# Designing a nanobody against elongation factor IF5A

The target is a protein from Tylenchina nematodes that contains the C-terminal domain of translation elongation factor IF5A.

Target sequence: MDVPVVKRKEYQLLSINDDSYVSLMDLDTCETKDDLKLPEGQLGDEIKQAFEKDESSISLAVVAACGEEAILGWKTMTK

The binder is a nanobody of 120 residues, numbered sequentially along its chain rather than by an antibody scheme.

Starting design: QVQLQESGGGLVQPGGSLRLSCAASGSSSSKILLGWYRQTPGNQRELVATIFLYGLPIYADSLKGRFTISRENAENTVYLQMNSLKPEDTAIYYCKYLQISRRSGIKEYWGQGTQVTVSS

A model of the two together, with the target as the first chain:
């Protein structure tokens, strides 16, 4: 059994939709992604609050491992 | 209903420059992402550049340094400045418009395309 591969990818947050799914754009390819929900709890609240402040500057860190994907962080994109 | 009007294509010699424009009409207060793609015969459309309304531009790696995307703040018009053109830049250039909303998600619209030909 090999060590699981962990992949981390940055996406621009385009929208937090009414069903709690997020609309994302891959920062390398510009392809859209819409199959993840906003995390519950403090992380999700932080993302929502930050996005409401400036809807054009938020990126999300998405980590994939062991057949699962999760939003694990966010940051403000510079310039 | 969104309509896209592309212009600025044409014939140019190698090393030359062109400026493409794309004007979107019929849009509402929805968030908008505008971009440029190109297509050569027998190939899929490929990314050239995108720009979010207030965000930084994103370019395809193979085109960095030669092309610049910009947007007019007061208008839904995006420009692509193409410098140091090469014969391999010959393609139909398409404007893409993404309309983004909380209710309907992402809607994608394409222009009719404008031909760019780089040849001696």
């Amino acid at each position: 059994m090999d060590v699981p591969v962990v992949k981390r990818k940055e996406y621009q947050l385009l929208s937090i939709n009414d069903d709690s799914y997020v609309s994302l754009m891959d920062l390398d390819t510009c392809e859209t992604k819409d199959d993840l929900k906003l995390p519950e709890g403090q992380l999700g609240d932080e993302i929502k609050q930050a996005f409401e402040k400036d809807e054009s500057s938020i990126s999300l860190a998405v980590v994939a491992a062991c057949g699962e994907e999760a939003i694990l962080g966010w940051k403000t994109m510079t310039k | 209903q969104v309509q896209l009007q592309e212009s600025g294509g044409g014939l140019v010699q190698p090393g030359g420059s062109l400026r493409l424009s794309c004007a979107a009409s019929g849009s509402s207060s929805s968030k908008i992402l505008l971009g440029w793609y190109r297509q050569t015969p027998g190939n899929q459309r490929e990314l050239v550049a995108t720009i979010f309304l207030y965000g930084l531009p994103i370019y395809a790696d193979s085109l960095k340094g030669r092309f610049t995307i910009s947007r007019e703040n007061a208008e839904n018009t995006v420009y692509l400045q193409m410098n140091s053109l090469k014969p391999e830049d010959t393609a139909i250039y398409y404007c893409k418009y993404l309309q983004i909303s909380r209710r309907s998600g992402i809607k994608e619209y394409w222009g009719q395309g404008t031909q760019v030909t780089v040849s001696s």

The site on the target centres on strands carrying Q12, L14, S15, N17, S23, M25, C30 and T32. Around them lie loops bearing D18, L27 to T29, E55 to S57 and M77 to K79. All structures and binding changes here are computed, and none is measured in the lab. Each variant is built on the best design so far and compared with it.

## CDR1 and CDR2

Q: How would you describe the impact of K31M, in CDR1, on binding?

A: Strongly negative, the prediction says. The binder's K31 forms a salt bridge with the target's E55 and a hydrogen bond to the backbone of its L14. Methionine has similar reach but can do neither, which probably explains why the model finds no reliable pose. K31 stays.

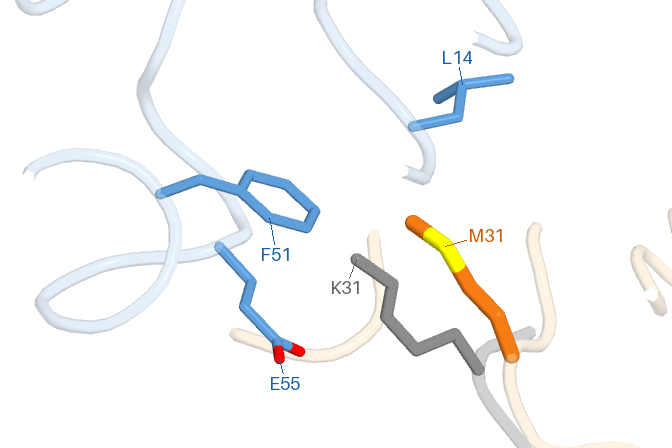
K31M beside the target's L14, F51 and E55, with the old side chain gray, the new one orange and target residues blue. These views use one predicted model apiece and draw its polar contacts as dashes; only those that persist from model to model count as bonds in the text.

Q: Which direction does binding move with F52M, in CDR2?

A: Upward, as modelled. The phenylalanine rests against the target's L14 and S56, whereas methionine lies against Q12 and M25. The binder's I58 also loses touch with the target's L27. A flexible hydrophobic chain may fit this surface better than a rigid ring. F52M is carried forward.

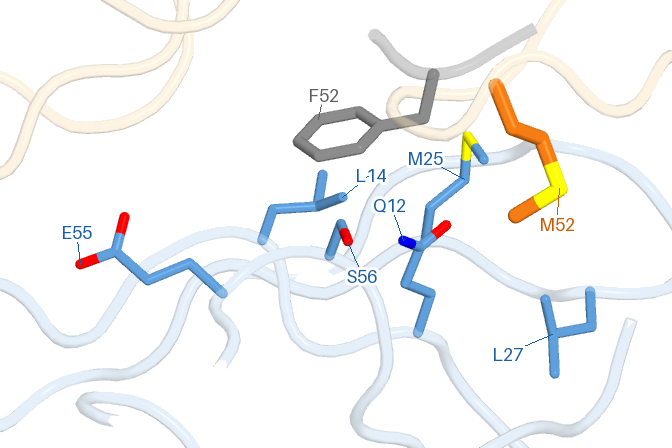
F52M with the target's Q12, L14, M25, L27, E55 and S56.

Q: How would binding shift if the binder took on T50L and I58M, both in CDR2?

A: It is predicted to stay about the same. Both positions keep their contact with the target's C30, and L50 also reaches its M25. That extra hydrophobic contact brings the pair no clear benefit, and neither substitution is kept.

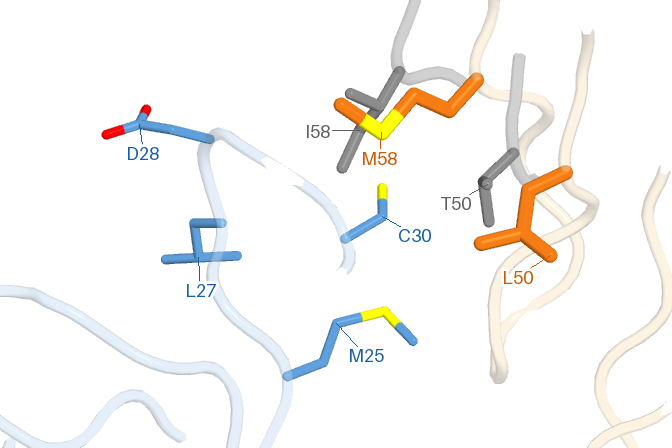
T50L and I58M with the target's M25, L27, D28 and C30.

## CDR3 and the strand edge around the target's N17

Q: What is the impact of R103N together with G105D?

A: Severely negative, by prediction. The binder's R103 grazes the target's D18, and G105 brushes its N17 and S23. After the change, no convincing complex emerges. Swapping a positive charge for a negative one near D18 could hurt, as could adding a side chain at 105, but the pair cannot separate these effects. Both are dropped.

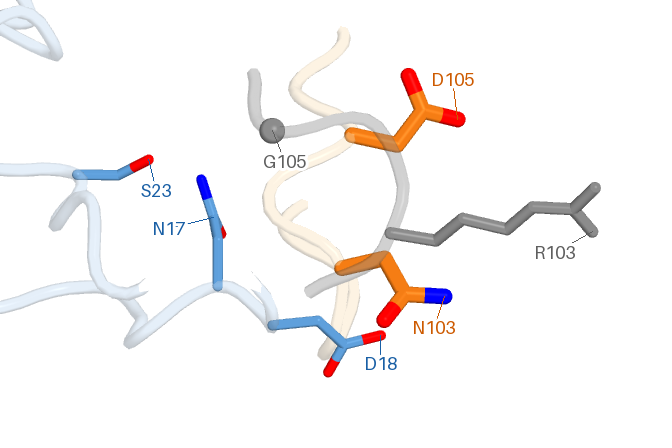
R103N and G105D with the target's N17, D18 and S23.

Q: Which way does binding go with G105Q and I106L?

A: Sharply downward in the model, which cannot place the binder with confidence. I106 had been lying against the target's S23 and T32, and leucine alters its branching. Glutamine adds bulk where glycine sat close to the target's N17 and S23. Either could be responsible, and neither is retained.

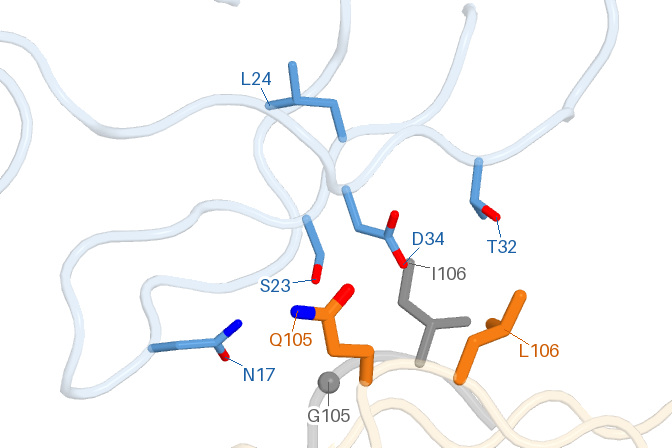
G105Q and I106L with the target's N17, S23, L24, T32 and D34.

Q: How would binding respond to S101H?

A: It is expected to weaken greatly. The serine makes only glancing contact with the target's S15 and N17, yet histidine leaves the binding pose unresolved. The ring may be too large for this spot or may disturb the loop, though the contacts do not settle the cause. S101 stays.

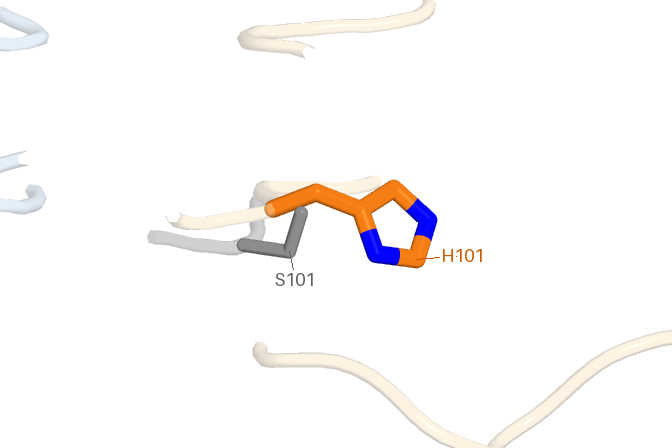
S101H, with no target residue close enough to be drawn.

## The patch around the target's C30 and the neighbouring loops

Q: How would you describe the effect of T50I, in CDR2?

A: Negligible, according to the prediction. Threonine and isoleucine both branch at the beta carbon, and both sit against the target's C30. The hydroxyl therefore seems dispensable, while the added hydrophobic bulk gains nothing. T50 remains.

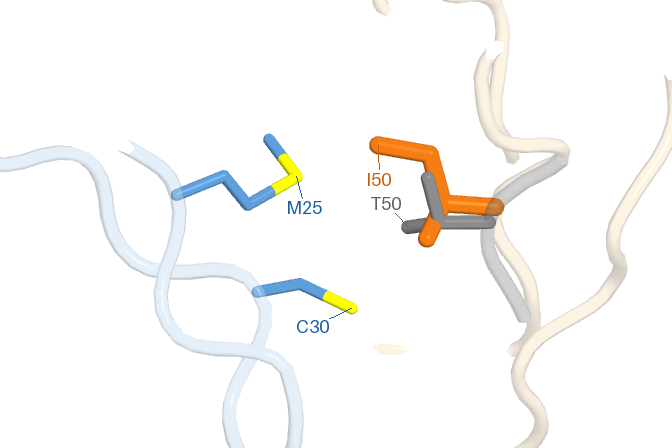
T50I with the target's M25 and C30.

Q: Which direction does binding take with I58Y, in CDR2?

A: Downward, as computed. Position 58 leaves the target's C30 for its L27 and M77, and the whole pose shifts. The binder's Y37 now meets C30, while M52 contacts the target's S56 and L56 makes a backbone hydrogen bond to it. In exchange, the binder's T50 loses C30 and Y54 loses S56. The ring apparently fits only through a less favorable arrangement, so I58 stays.

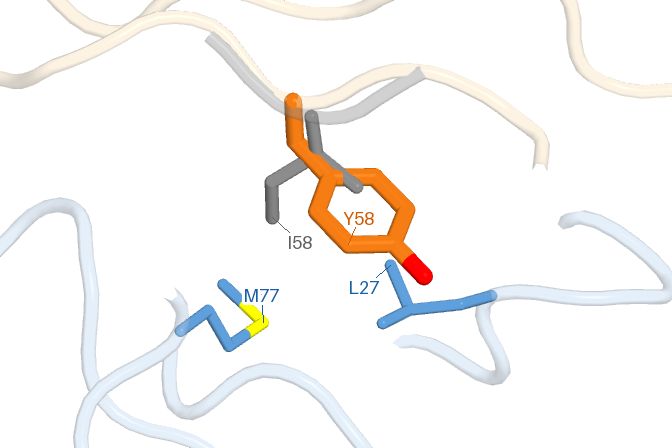
I58Y with the target's L27 and M77, the old binder laid onto the new pose.

Q: How would binding shift if CDR3 took on G105W?

A: It is predicted to weaken drastically, with no dependable pose remaining. This time position 105 changes alone. Glycine may allow a close approach to the target's N17 and S23, or a backbone turn that other residues resist. Either reading also fits the aspartate and glutamine variants. G105 is retained.

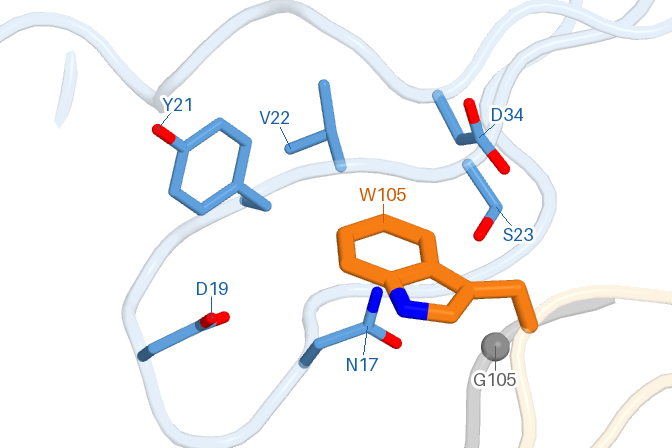
G105W with the target's N17, D19, Y21, V22, S23 and D34.

Q: What is the impact of I32A in CDR1 combined with Y54F in CDR2?

A: Positive, the model suggests. Position 32 has no lasting contact with the target before or after. Y54 touches the target's Q12, S56 and M77, whereas F54 holds no consistent contact in this variant. The binder's K31 also loses some packing against the target's E55. These contacts do not explain the gain, and neither substitution can be credited alone. Both are carried forward.

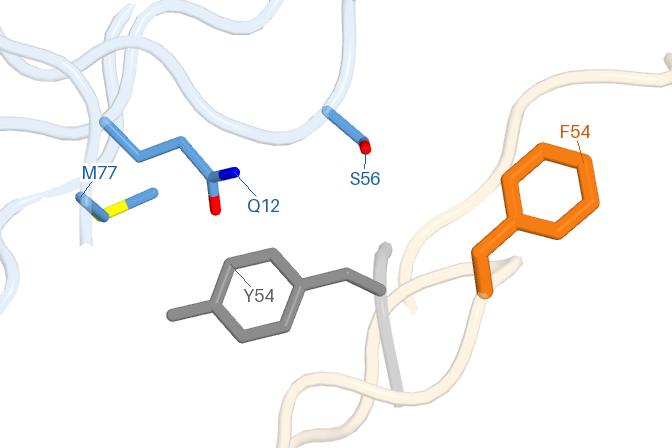
Y54F with the target's Q12, S56 and M77.

Q: Where does binding go with T50I in CDR2 plus G105L in CDR3?

A: Far downward, by prediction, and the model cannot settle on a complex. T50 had been against the target's C30, and G105 close to its N17 and S23. T50I alone made little difference on an earlier design, so suspicion falls on the loss of glycine. Neither is adopted.

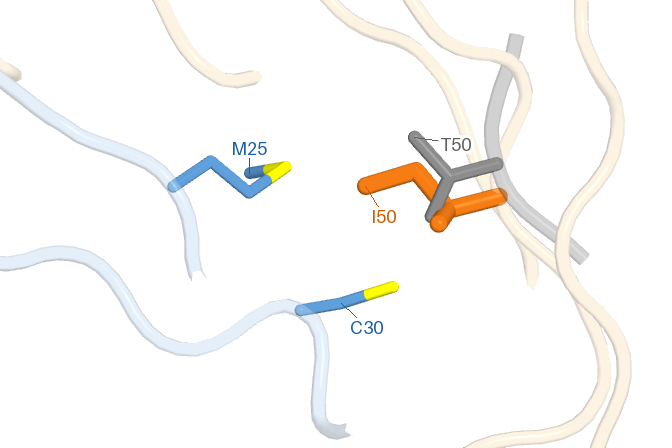
T50I with the target's M25 and C30.

Q: How would binding change with K31M in CDR1 and L56M in CDR2?

A: It is expected to weaken severely, again without a trustworthy pose. The binder's L56 had rested against the target's K79, and K31 had bonded to its E55 and the backbone of L14. Losing the lysine's charged amine was enough for this result earlier, so the variant says little about L56M. Both are discarded.

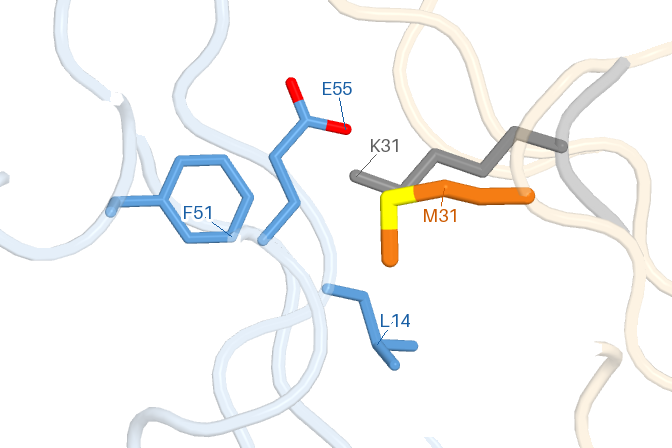
K31M with the target's L14, F51 and E55.

## The strand face from the target's Q12 to T32

Q: How would you describe the impact of L98I and I106V, both in CDR3?

A: Positive, as modelled. Both positions stay against the target's T32, although the shorter V106 gives up its S23. Elsewhere, the binder's K31 gains a hydrogen bond to the backbone of the target's E55. Compact, beta-branched side chains may let the nanobody seat better, but their separate contributions are unknown. Both join the best design so far.

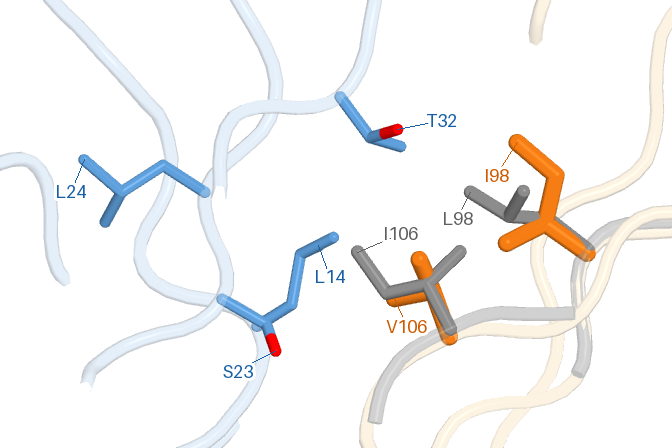
L98I and I106V with the target's L14, S23, L24 and T32.

Q: Which direction does binding move with L53R, in CDR2?

A: Steeply downward, in the prediction. L53 nestles against the target's Q12, L14 and S56 and makes a backbone hydrogen bond to Q12. Arginine sustains none of this. The binder's K31 also loses its bond to the E55 backbone, and F54 loses the target's M77 and K79, which it contacts in the best design so far. A long, charged side chain seems ill suited to this partly hydrophobic spot. L53 stays.

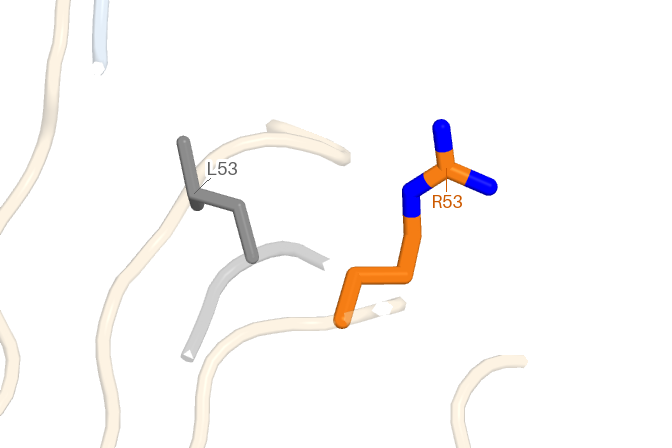
L53R, with the old binder laid onto the new pose and no target residue close enough to be drawn.

Q: How would binding shift with I58M in CDR2 and R103K in CDR3?

A: It is predicted to weaken. M58 keeps the contacts that isoleucine has in this design, with the target's L27 and C30, and adds D28. K103 skims the target's D18 just as arginine does. These contacts offer no clear reason for the decline, and either substitution could contribute. Neither is kept.

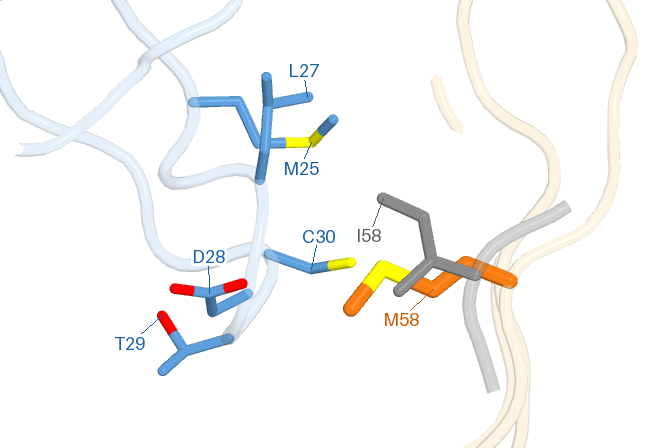
I58M with the target's M25, L27, D28, T29 and C30.

Q: What effect does G55D, in CDR2, have on binding?

A: A negative one, as computed. Glycine has no regular partner on the target, and aspartate gains a hydrogen bond to the target's Q12. However, the binder's L53 no longer lies against Q12, L14 or S56. The new bond appears to cost more in neighbouring packing than it returns, so G55 remains.

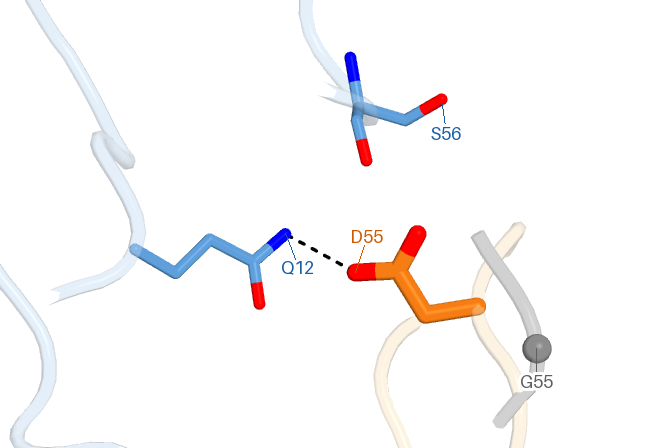
G55D with the target's Q12 and S56.

Q: Which way does binding move with I100V and S104G, both in CDR3?

A: Far downward, the model predicts. V100 still meets the target's L14, and G104 just reaches its N17, where serine had no stable contact. The binder's R103 gains contact with the target's D18, and E108 gains a hydrogen bond to its T32. But the backbone-to-backbone hydrogen bond between the binder's R102 and D18 disappears. The loop may have rearranged at the expense of that anchor, through either substitution or both. The pair is dropped.

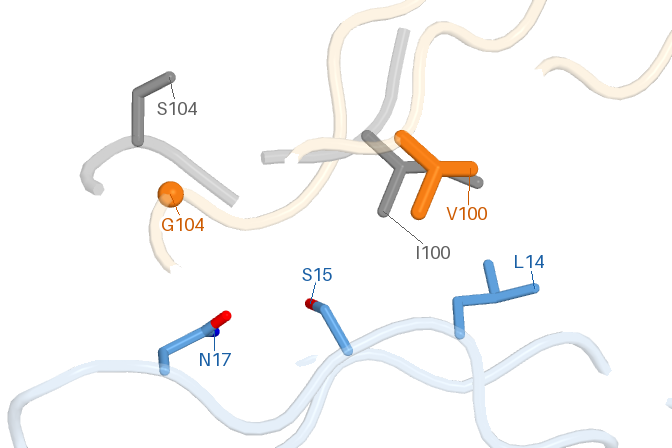
I100V and S104G with the target's L14, S15 and N17.

Q: How would binding respond if CDR2 took on I58Q?

A: It is expected to weaken greatly. Isoleucine sits against the target's L27 and C30, while glutamine only brushes those residues and Q12, M25 and M77. Elsewhere, the binder's K31 loses its bond to the E55 backbone, L33 loses the target's L14, and L53 loses packing with Q12. A polar amide seems a poor match for this hydrophobic patch. I58 is retained.

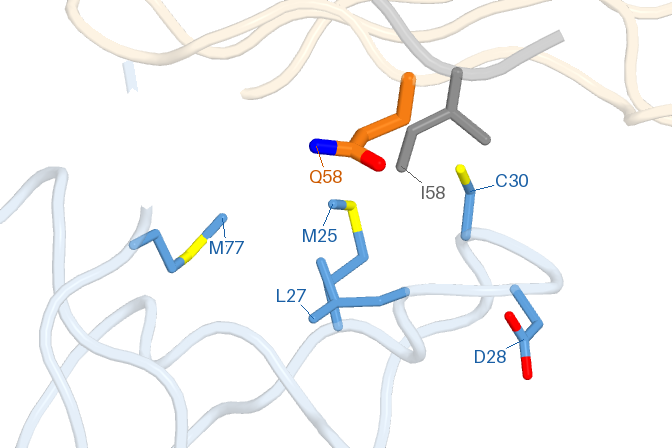
I58Q with the target's M25, L27, D28, C30 and M77.

## The whole interface

The best design overall carries I32A, F52M, Y54F, L98I and I106V. It is predicted to bind far better than the starting design, and its modelled interface is moderately confident.

Final design: QVQLQESGGGLVQPGGSLRLSCAASGSSSSKALLGWYRQTPGNQRELVATIMLFGLPIYADSLKGRFTISRENAENTVYLQMNSLKPEDTAIYYCKYIQISRRSGVKEYWGQGTQVTVSS

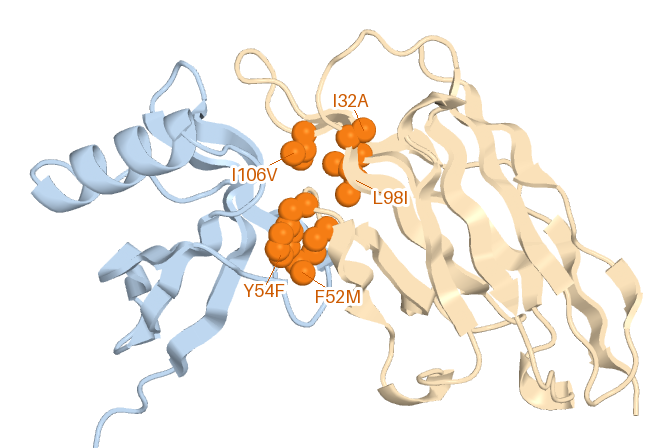
The final complex, with the target pale blue, the binder pale orange and the side chains that differ from the start shown as orange spheres.

The predictions favor a mainly hydrophobic interface held by polar anchors. The binder's K31 supplies a positive charge for the target's E55 and hydrogen bonds to the backbones of L14 and E55. The binder's L53 makes a backbone hydrogen bond to the target's Q12, and R102 pairs its backbone with that of D18.

Between these anchors, the model favors medium-sized nonpolar side chains. The binder's L33, L53 and I100 cover the target's L14, with L33 also reaching M25. The binder's M52 and I58 meet the target's L27, while L47, T50 and I58 gather around its C30. Position 50 tolerates isoleucine without benefit. The binder's compact I98 and V106 sit against the target's T32, and its aromatic F54 lies against the target's S56 and M77 to K79.

The predictions also favor leaving the binder small at G55, S101 and especially G105, even though these residues make little direct contact. They argue against methionine at 31, arginine at 53, and tyrosine or glutamine at 58. Above all, they discourage buying a new contact at the cost of the backbone bonds and hydrophobic packing already in place.